# Designing a minibinder for the molybdopterin synthase sulfur carrier subunit

The target is the molybdopterin synthase sulfur carrier subunit from Flavobacterium.

Target sequence: MEIKIIAFGSIAELTGKEITVQASDVDSLKVTLQELFPELADRKYAVAVNMKVVQENLELKQNDTVALMPPYSGG

Starting binder: SFDYIANLSPSGYQQAMAIIGEGAEELIEELEKEDPKKAERMDKALDEVFELGPVELFKLLAKYDPKYAKKAFKAIVAAQ

Here is the predicted structure of the unmutated complex.
Amino acid sequence: MEIKIIAFGSIAELTGKEITVQASDVDSLKVTLQELFPELADRKYAVAVNMKVVQENLELKQNDTVALMPPYSGG
Amino acid sequence: SFDYIANLSPSGYQQAMAIIGEGAEELIEELEKEDPKKAERMDKALDEVFELGPVELFKLLAKYDPKYAKKAFKAIVAAQ
Repeated sequence: MEIKIIAFGSIAELTGKEITVQASDVDSLKVTLQELFPELADRKYAVAVNMKVVQENLELKQNDTVALMPPYSGG
Repeated sequence: SFDYIANLSPSGYQQAMAIIGEGAEELIEELEKEDPKKAERMDKALDEVFELGPVELFKLLAKYDPKYAKKAFKAIVAAQ
């Protein structure tokens, strides 16, 4: 699947604001991102698919929008 | 309201940031058709406030489109 990614905040400084990758699920998307942008290996970030934060693997569909954001943990 | 957003759990905070962030990008894309300089200012402001958290991000959204901010707030509440 060709996936459009929008990055926010400090994550966009590493990846650029908008990027496109080939991925079938969130886990493989993260692997591809780390290959393209090695600095992500040392950076925590949150992933959302269609405005919903994901905490587990999820299959991606054509036309899904993926957001990369700095995490909020409260501590 | 700002108080509701300020008191969300950490996962609620993260969810609110996803809703508001993507919503702001939709507004910026729409605004670019009418007023590209205003869209650029909103986009720069979004980058500056994003890491300050969802309260400041929501304030930005409300500044540029109060009706859309109300819609985003309802979506944040529904996501809880």

All structures and binding outcomes here are computed predictions, not measurements.

## The target loop at Y72 and the site at S10

Problem: With the starting binder as the baseline, does Q14L send predicted binding up, down, or leave it flat?

Solution: Far down, so the baseline stays. Binder Q14, in helix 2, sits against target A46, V53, M69 and P71 and hydrogen-bonds to the backbone of P70 and Y72. With leucine, the binder cannot be placed reliably, probably because a hydrocarbon side chain cannot make those bonds.

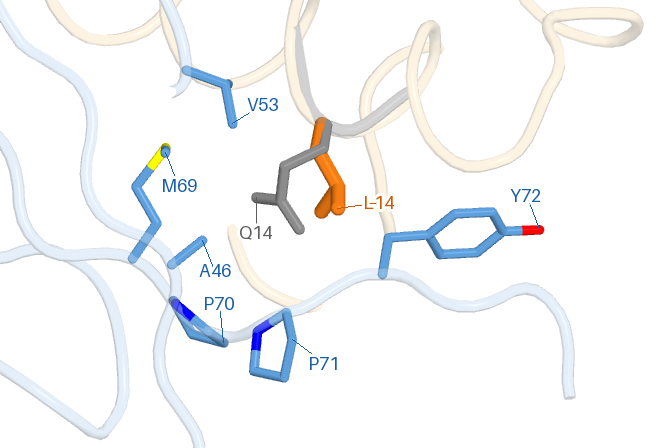
Q14L overlaid on the baseline pose, with the old side chain gray, the new one orange, and target A46, V53, M69 and P70–Y72 blue. Throughout, dashed lines are the polar contacts of just the one model drawn; the description keeps to bonds found in a majority of the models.

Problem: In what direction, if any, would E51T move predicted binding?

Solution: Downward, and the mutation is dropped. From helix 3, binder E51 touches target G9 and P70 and hydrogen-bonds to both the backbone and side chain of S10. Threonine, likely too short, holds no lasting contact. Binder F50 also loses target P70.

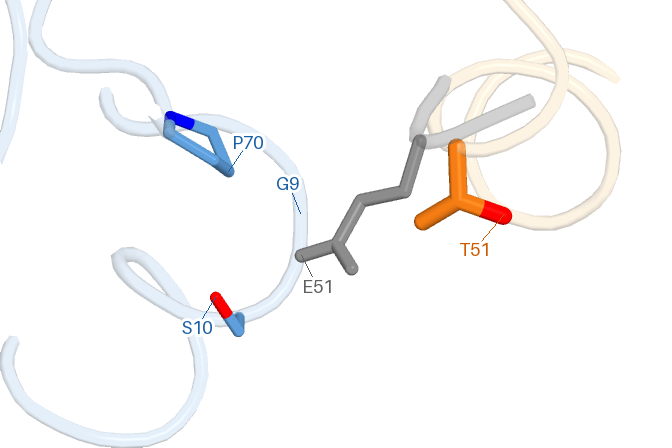
E51T beside target G9, S10 and P70.

Problem: Is Y13K expected to make a better binder?

Solution: Yes, and this design becomes the baseline. In helix 2, lysine lies against target Y72 as tyrosine did. Binder Q14 trades target M69 for Y72, binder L46 gains target F8, and binder D47 bonds to the target's G9 backbone, while binder P10 leaves target S73. A flexible, positively charged side chain may suit the neighboring aromatic ring.

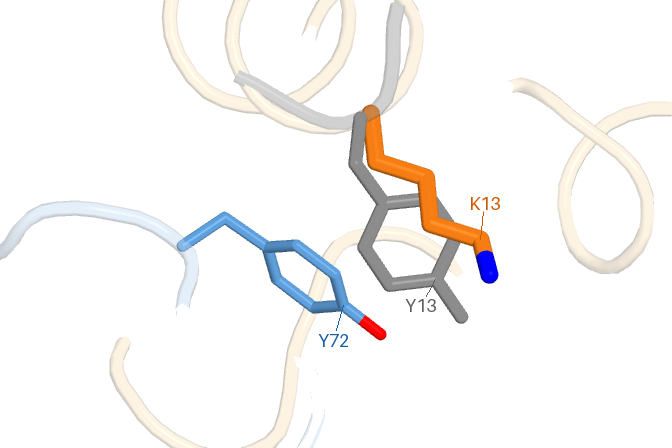
Y13K beside target Y72.

Problem: Up, down, or flat: how does M17F affect modelled binding?

Solution: Sharply down, so methionine stays. Both side chains reach target Y72 from helix 2. Binder A18 gains target M51, and binder E51 loses target P70. These small shifts do not explain so large a fall, though a rigid ring may fit less easily than methionine.

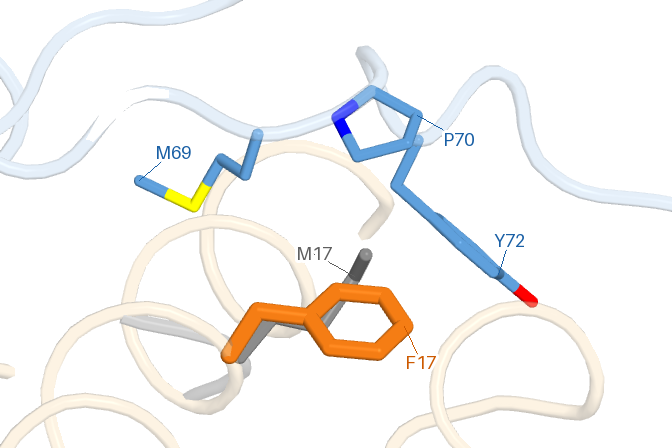
M17F with target M69, P70 and Y72.

Problem: Which way, if any, would P54V move computed binding?

Solution: Downward, leaving the baseline unchanged. Binder P54, in helix 4, rests on target Y72, whereas valine finds no stable partner. Proline rings often stack well on aromatic ones, and that loss may outweigh the packing gained by binder Q14 and E51.

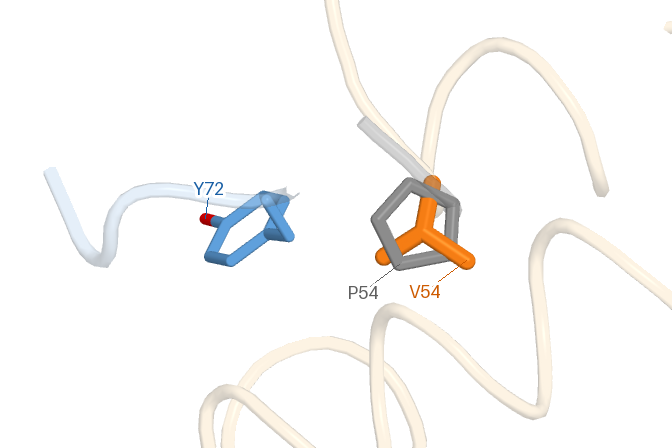
P54V beside target Y72.

## Target M51, F8 and the surrounding loops

Problem: Does G23L make a better binder in the prediction?

Solution: Yes, and it joins the baseline. Binder G23, in helix 2, only grazes target M51, while leucine packs against it. Covering more of this nonpolar side chain is the likely benefit.

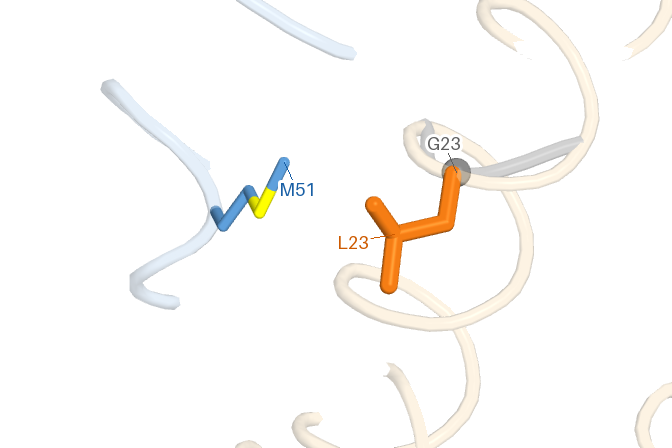
G23L beside target M51.

Problem: Is predicted binding up, down, or flat with E26D+L46P?

Solution: Far down, and neither is kept. In the baseline, binder E26 skims target M51 and binder L46 rests on target F8. The new design has no dependable bound position. Proline may disrupt helix 3, but the two mutations are not tested apart.

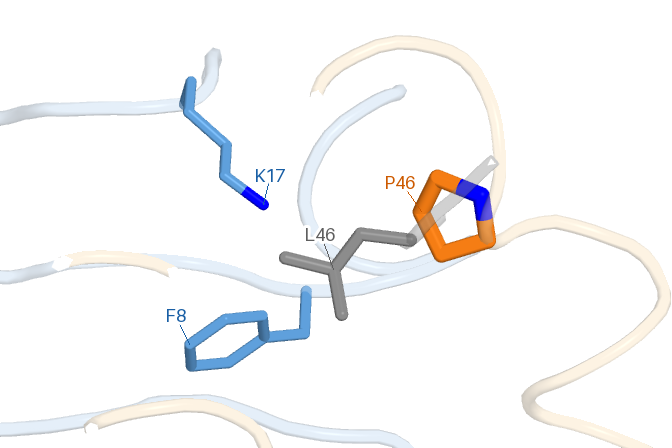
L46P overlaid on the baseline pose, near target F8 and K17.

Problem: In what direction, if any, would Q14M+A18I move modelled binding?

Solution: Steeply downward, so both are discarded. Binder Q14 bonds to the target backbone at P70 and Y72, and binder A18 touches target M69. With the mutations, no convincing complex forms. Methionine lacks glutamine's amide and isoleucine may crowd a tight spot, so either could be responsible.

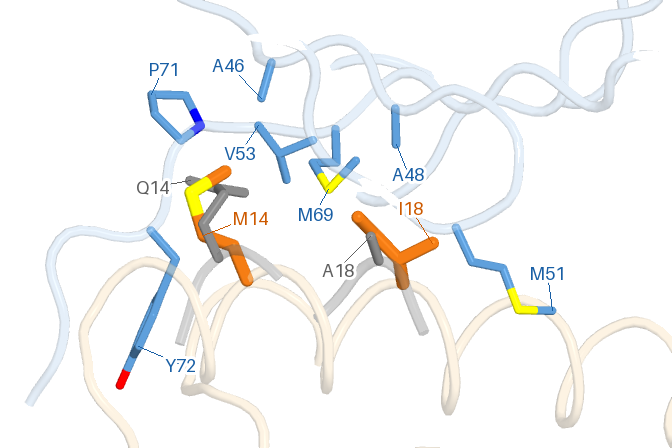
Q14M+A18I among target A46, A48, M51, V53, M69, P71 and Y72.

Problem: Is K13I predicted to make a better binder?

Solution: No, a worse one, so lysine stays. Isoleucine still meets target Y72, but binder P54 loses that ring, and binder D47 loses its packing and hydrogen bond at target G9. Simply touching Y72 seems insufficient; lysine's charge or flexibility may matter.

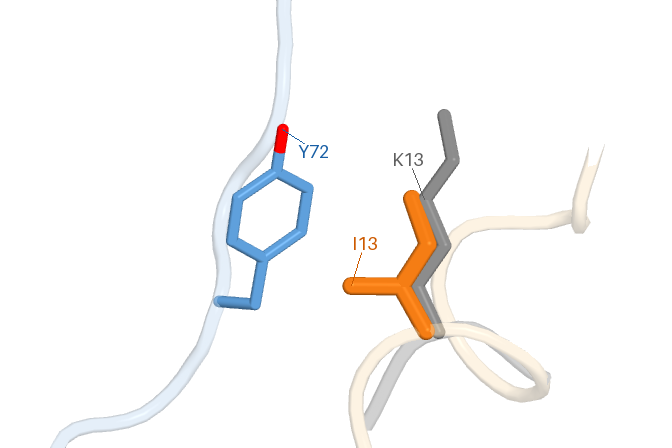
K13I beside target Y72.

Problem: Up, down, or flat: what does E51L do to computed binding?

Solution: Far down, and the baseline holds. Leucine keeps contact with target P70 but cannot hydrogen-bond to S10, and binder D47 comes away from target G9. Together with E51T, this suggests that the position needs polar bonding as well as reach.

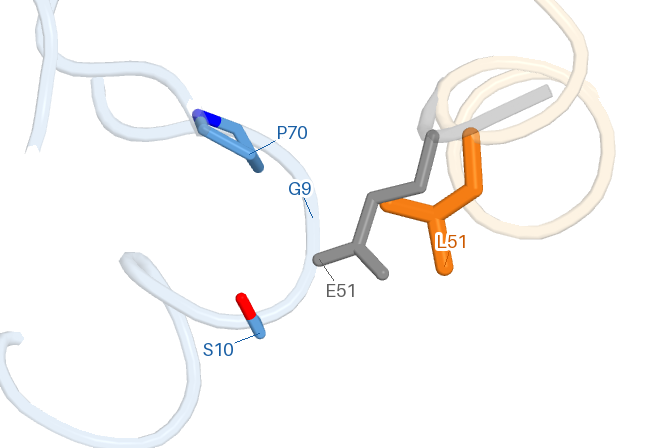
E51L with target G9, S10 and P70.

Problem: Which way, if any, does F50R shift predicted binding?

Solution: Strongly downward, so it is rejected. Binder F50, in helix 3, covers a nonpolar patch formed by target F8, M69 and P70. With arginine, the binder's placement becomes uncertain, plausibly because burying a charge there is costly.

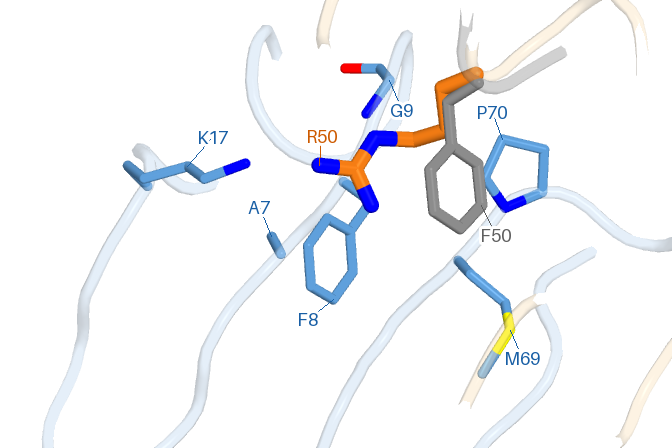
F50R overlaid on the baseline pose, near target F8, K17, M69 and P70.

## The M51 side and the polar contacts

Problem: Is E26R+A75L expected to improve the binder?

Solution: Yes, and both enter the baseline. Binder R26 only brushes target M51, as glutamate did, and binder L75, in helix 5, now brushes it too. Binder E29 no longer lies near the like-charged target E18. Reduced repulsion or extra nonpolar cover could help, but neither mutation can be credited alone.

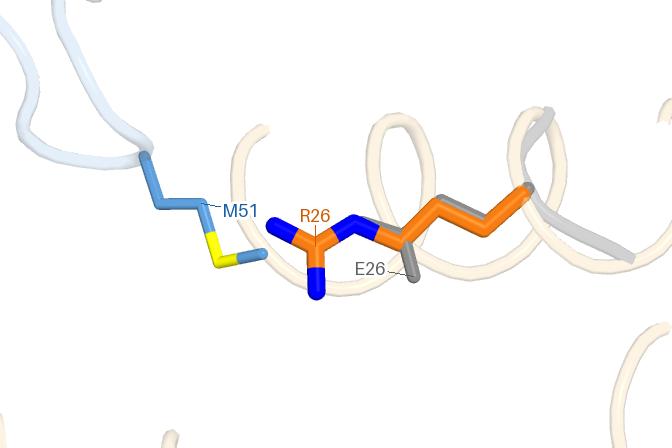
E26R beside target M51.

Problem: Does modelled binding go up, down, or stay flat with M17V+E51W?

Solution: Far down, and neither carries forward. Valine still touches target Y72, but tryptophan gives up binder E51's bonds to target S10 and its contact with P70. Binder D47 also loses its bond to target G9. This echoes the other E51 replacements, though valine may share the blame.

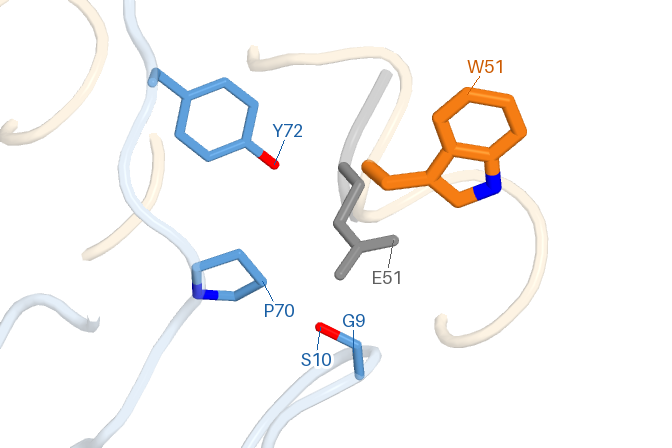
E51W with target G9, S10, P70 and Y72.

Problem: In what direction, if any, would Q14A+R26E move computed binding?

Solution: Sharply downward, so the baseline stands. Alanine only skims target V53 and M69, losing glutamine's packing and backbone bonds, and binder Q15 stops packing against target V53. Binder position 26 remains at the fringe of target M51, while binder E29 again approaches target E18. Losing Q14 is the likelier cause, although it is not isolated here.

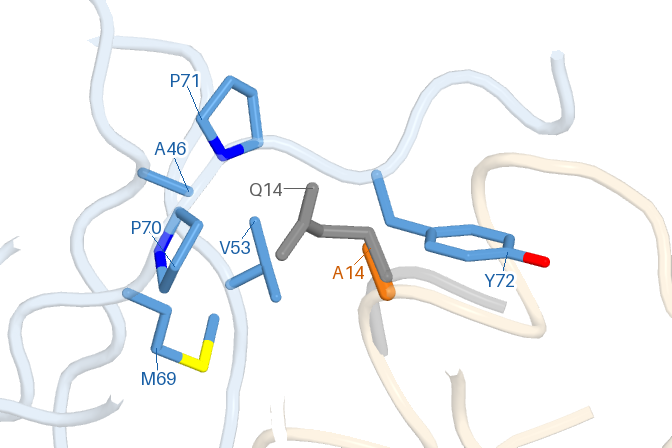
Q14A among target A46, V53, M69 and P70–Y72.

Problem: Does E22V make a better binder in the model?

Solution: Yes, giving a new baseline. In helix 2, valine keeps glutamate's contact with target M51 and adds T65, and binder I19 now reaches target M51 too. This nonpolar packing seems to outweigh the costs: binder E25 and E29 sit near the negative target E18, and binder D47 loses its bond to target G9.

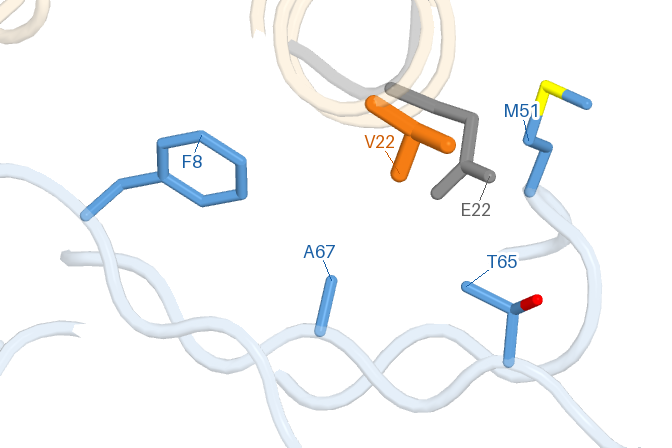
E22V with target F8, M51, T65 and A67.

## Along binder helix 2

Problem: Up, down, or flat: how does Q14D+G21N affect predicted binding?

Solution: Far down, so both are dropped. The shorter aspartate retains only target Y72 among glutamine's partners. Asparagine presses on target F8, which glycine hardly reached. Binder R26 gains a bond to target T65, but binder M17, L46 and D47 lose target Y72, F8 and K17, respectively. Lost reach at 14 or added bulk at 21 could be responsible.

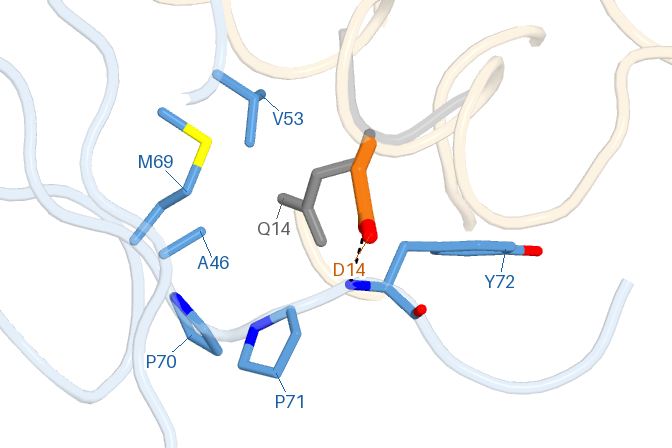
Q14D among target A46, V53, M69 and P70–Y72.

Problem: Which way, if any, would Q15E move modelled binding?

Solution: It stays about level, and the baseline keeps Q15. Glutamate preserves the packing against target K52 and V53 and the bond to the V53 backbone. The bond to the target's M51 backbone disappears, as does binder L75's contact with that residue, apparently at little net cost.

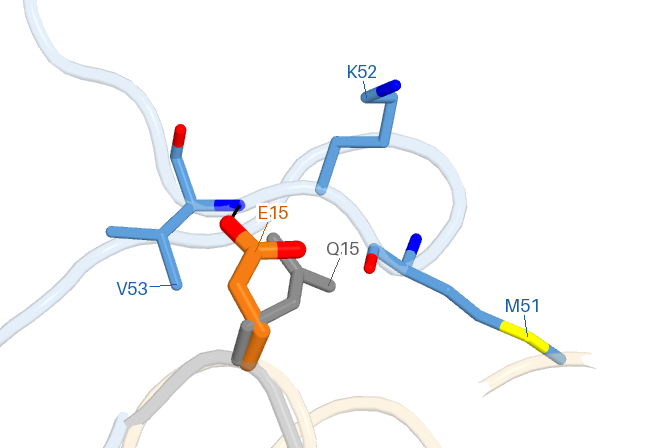
Q15E with target M51, K52 and V53.

Problem: Is K13F+R26K predicted to make a better binder?

Solution: No, a worse one, and neither is kept. Phenylalanine retains target Y72 and adds G74, while binder K26 loses arginine's light touch on target M51 and T65. The contacts do not settle the cause, though the result fits the earlier preference for lysine at 13.

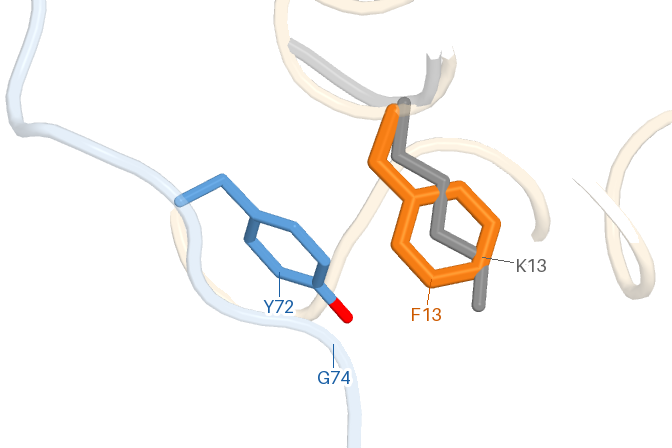
K13F with target Y72 and G74.

## The whole interface

The best design carries Y13K+E22V+G23L+E26R+A75L. Its interface is confidently modelled, and its predicted binding is far better than the starting binder's.

Final sequence: SFDYIANLSPSGKQQAMAIIGVLAERLIEELEKEDPKKAERMDKALDEVFELGPVELFKLLAKYDPKYAKKAFKLIVAAQ

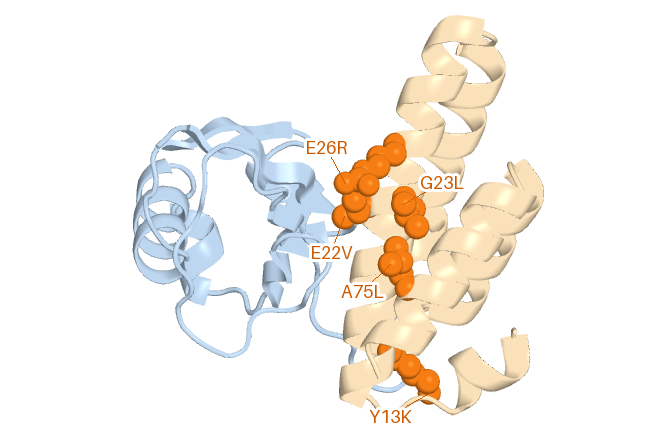
The final complex, with the target pale blue, the binder pale orange, and side chains that differ from the start as orange spheres.

The predictions favor three anchors on the binder: glutamine at 14 to bond with the target's P70 and Y72 backbone, phenylalanine at 50 to cover target F8, M69 and P70, and glutamate at 51 to bond with target S10. Around target Y72, they prefer binder K13, M17 and P54. Near target M51, they reward nonpolar side chains such as binder V22 and L23. Binder R26 and L75 are supported only as a pair, and position 15 accepts glutamine or glutamate.

They argue against replacing the polar anchors with nonpolar or shorter side chains, or giving the binder arginine at 50, phenylalanine at 17 or a hydrophobic residue at 13. Proline within helix 3 is probably also best avoided.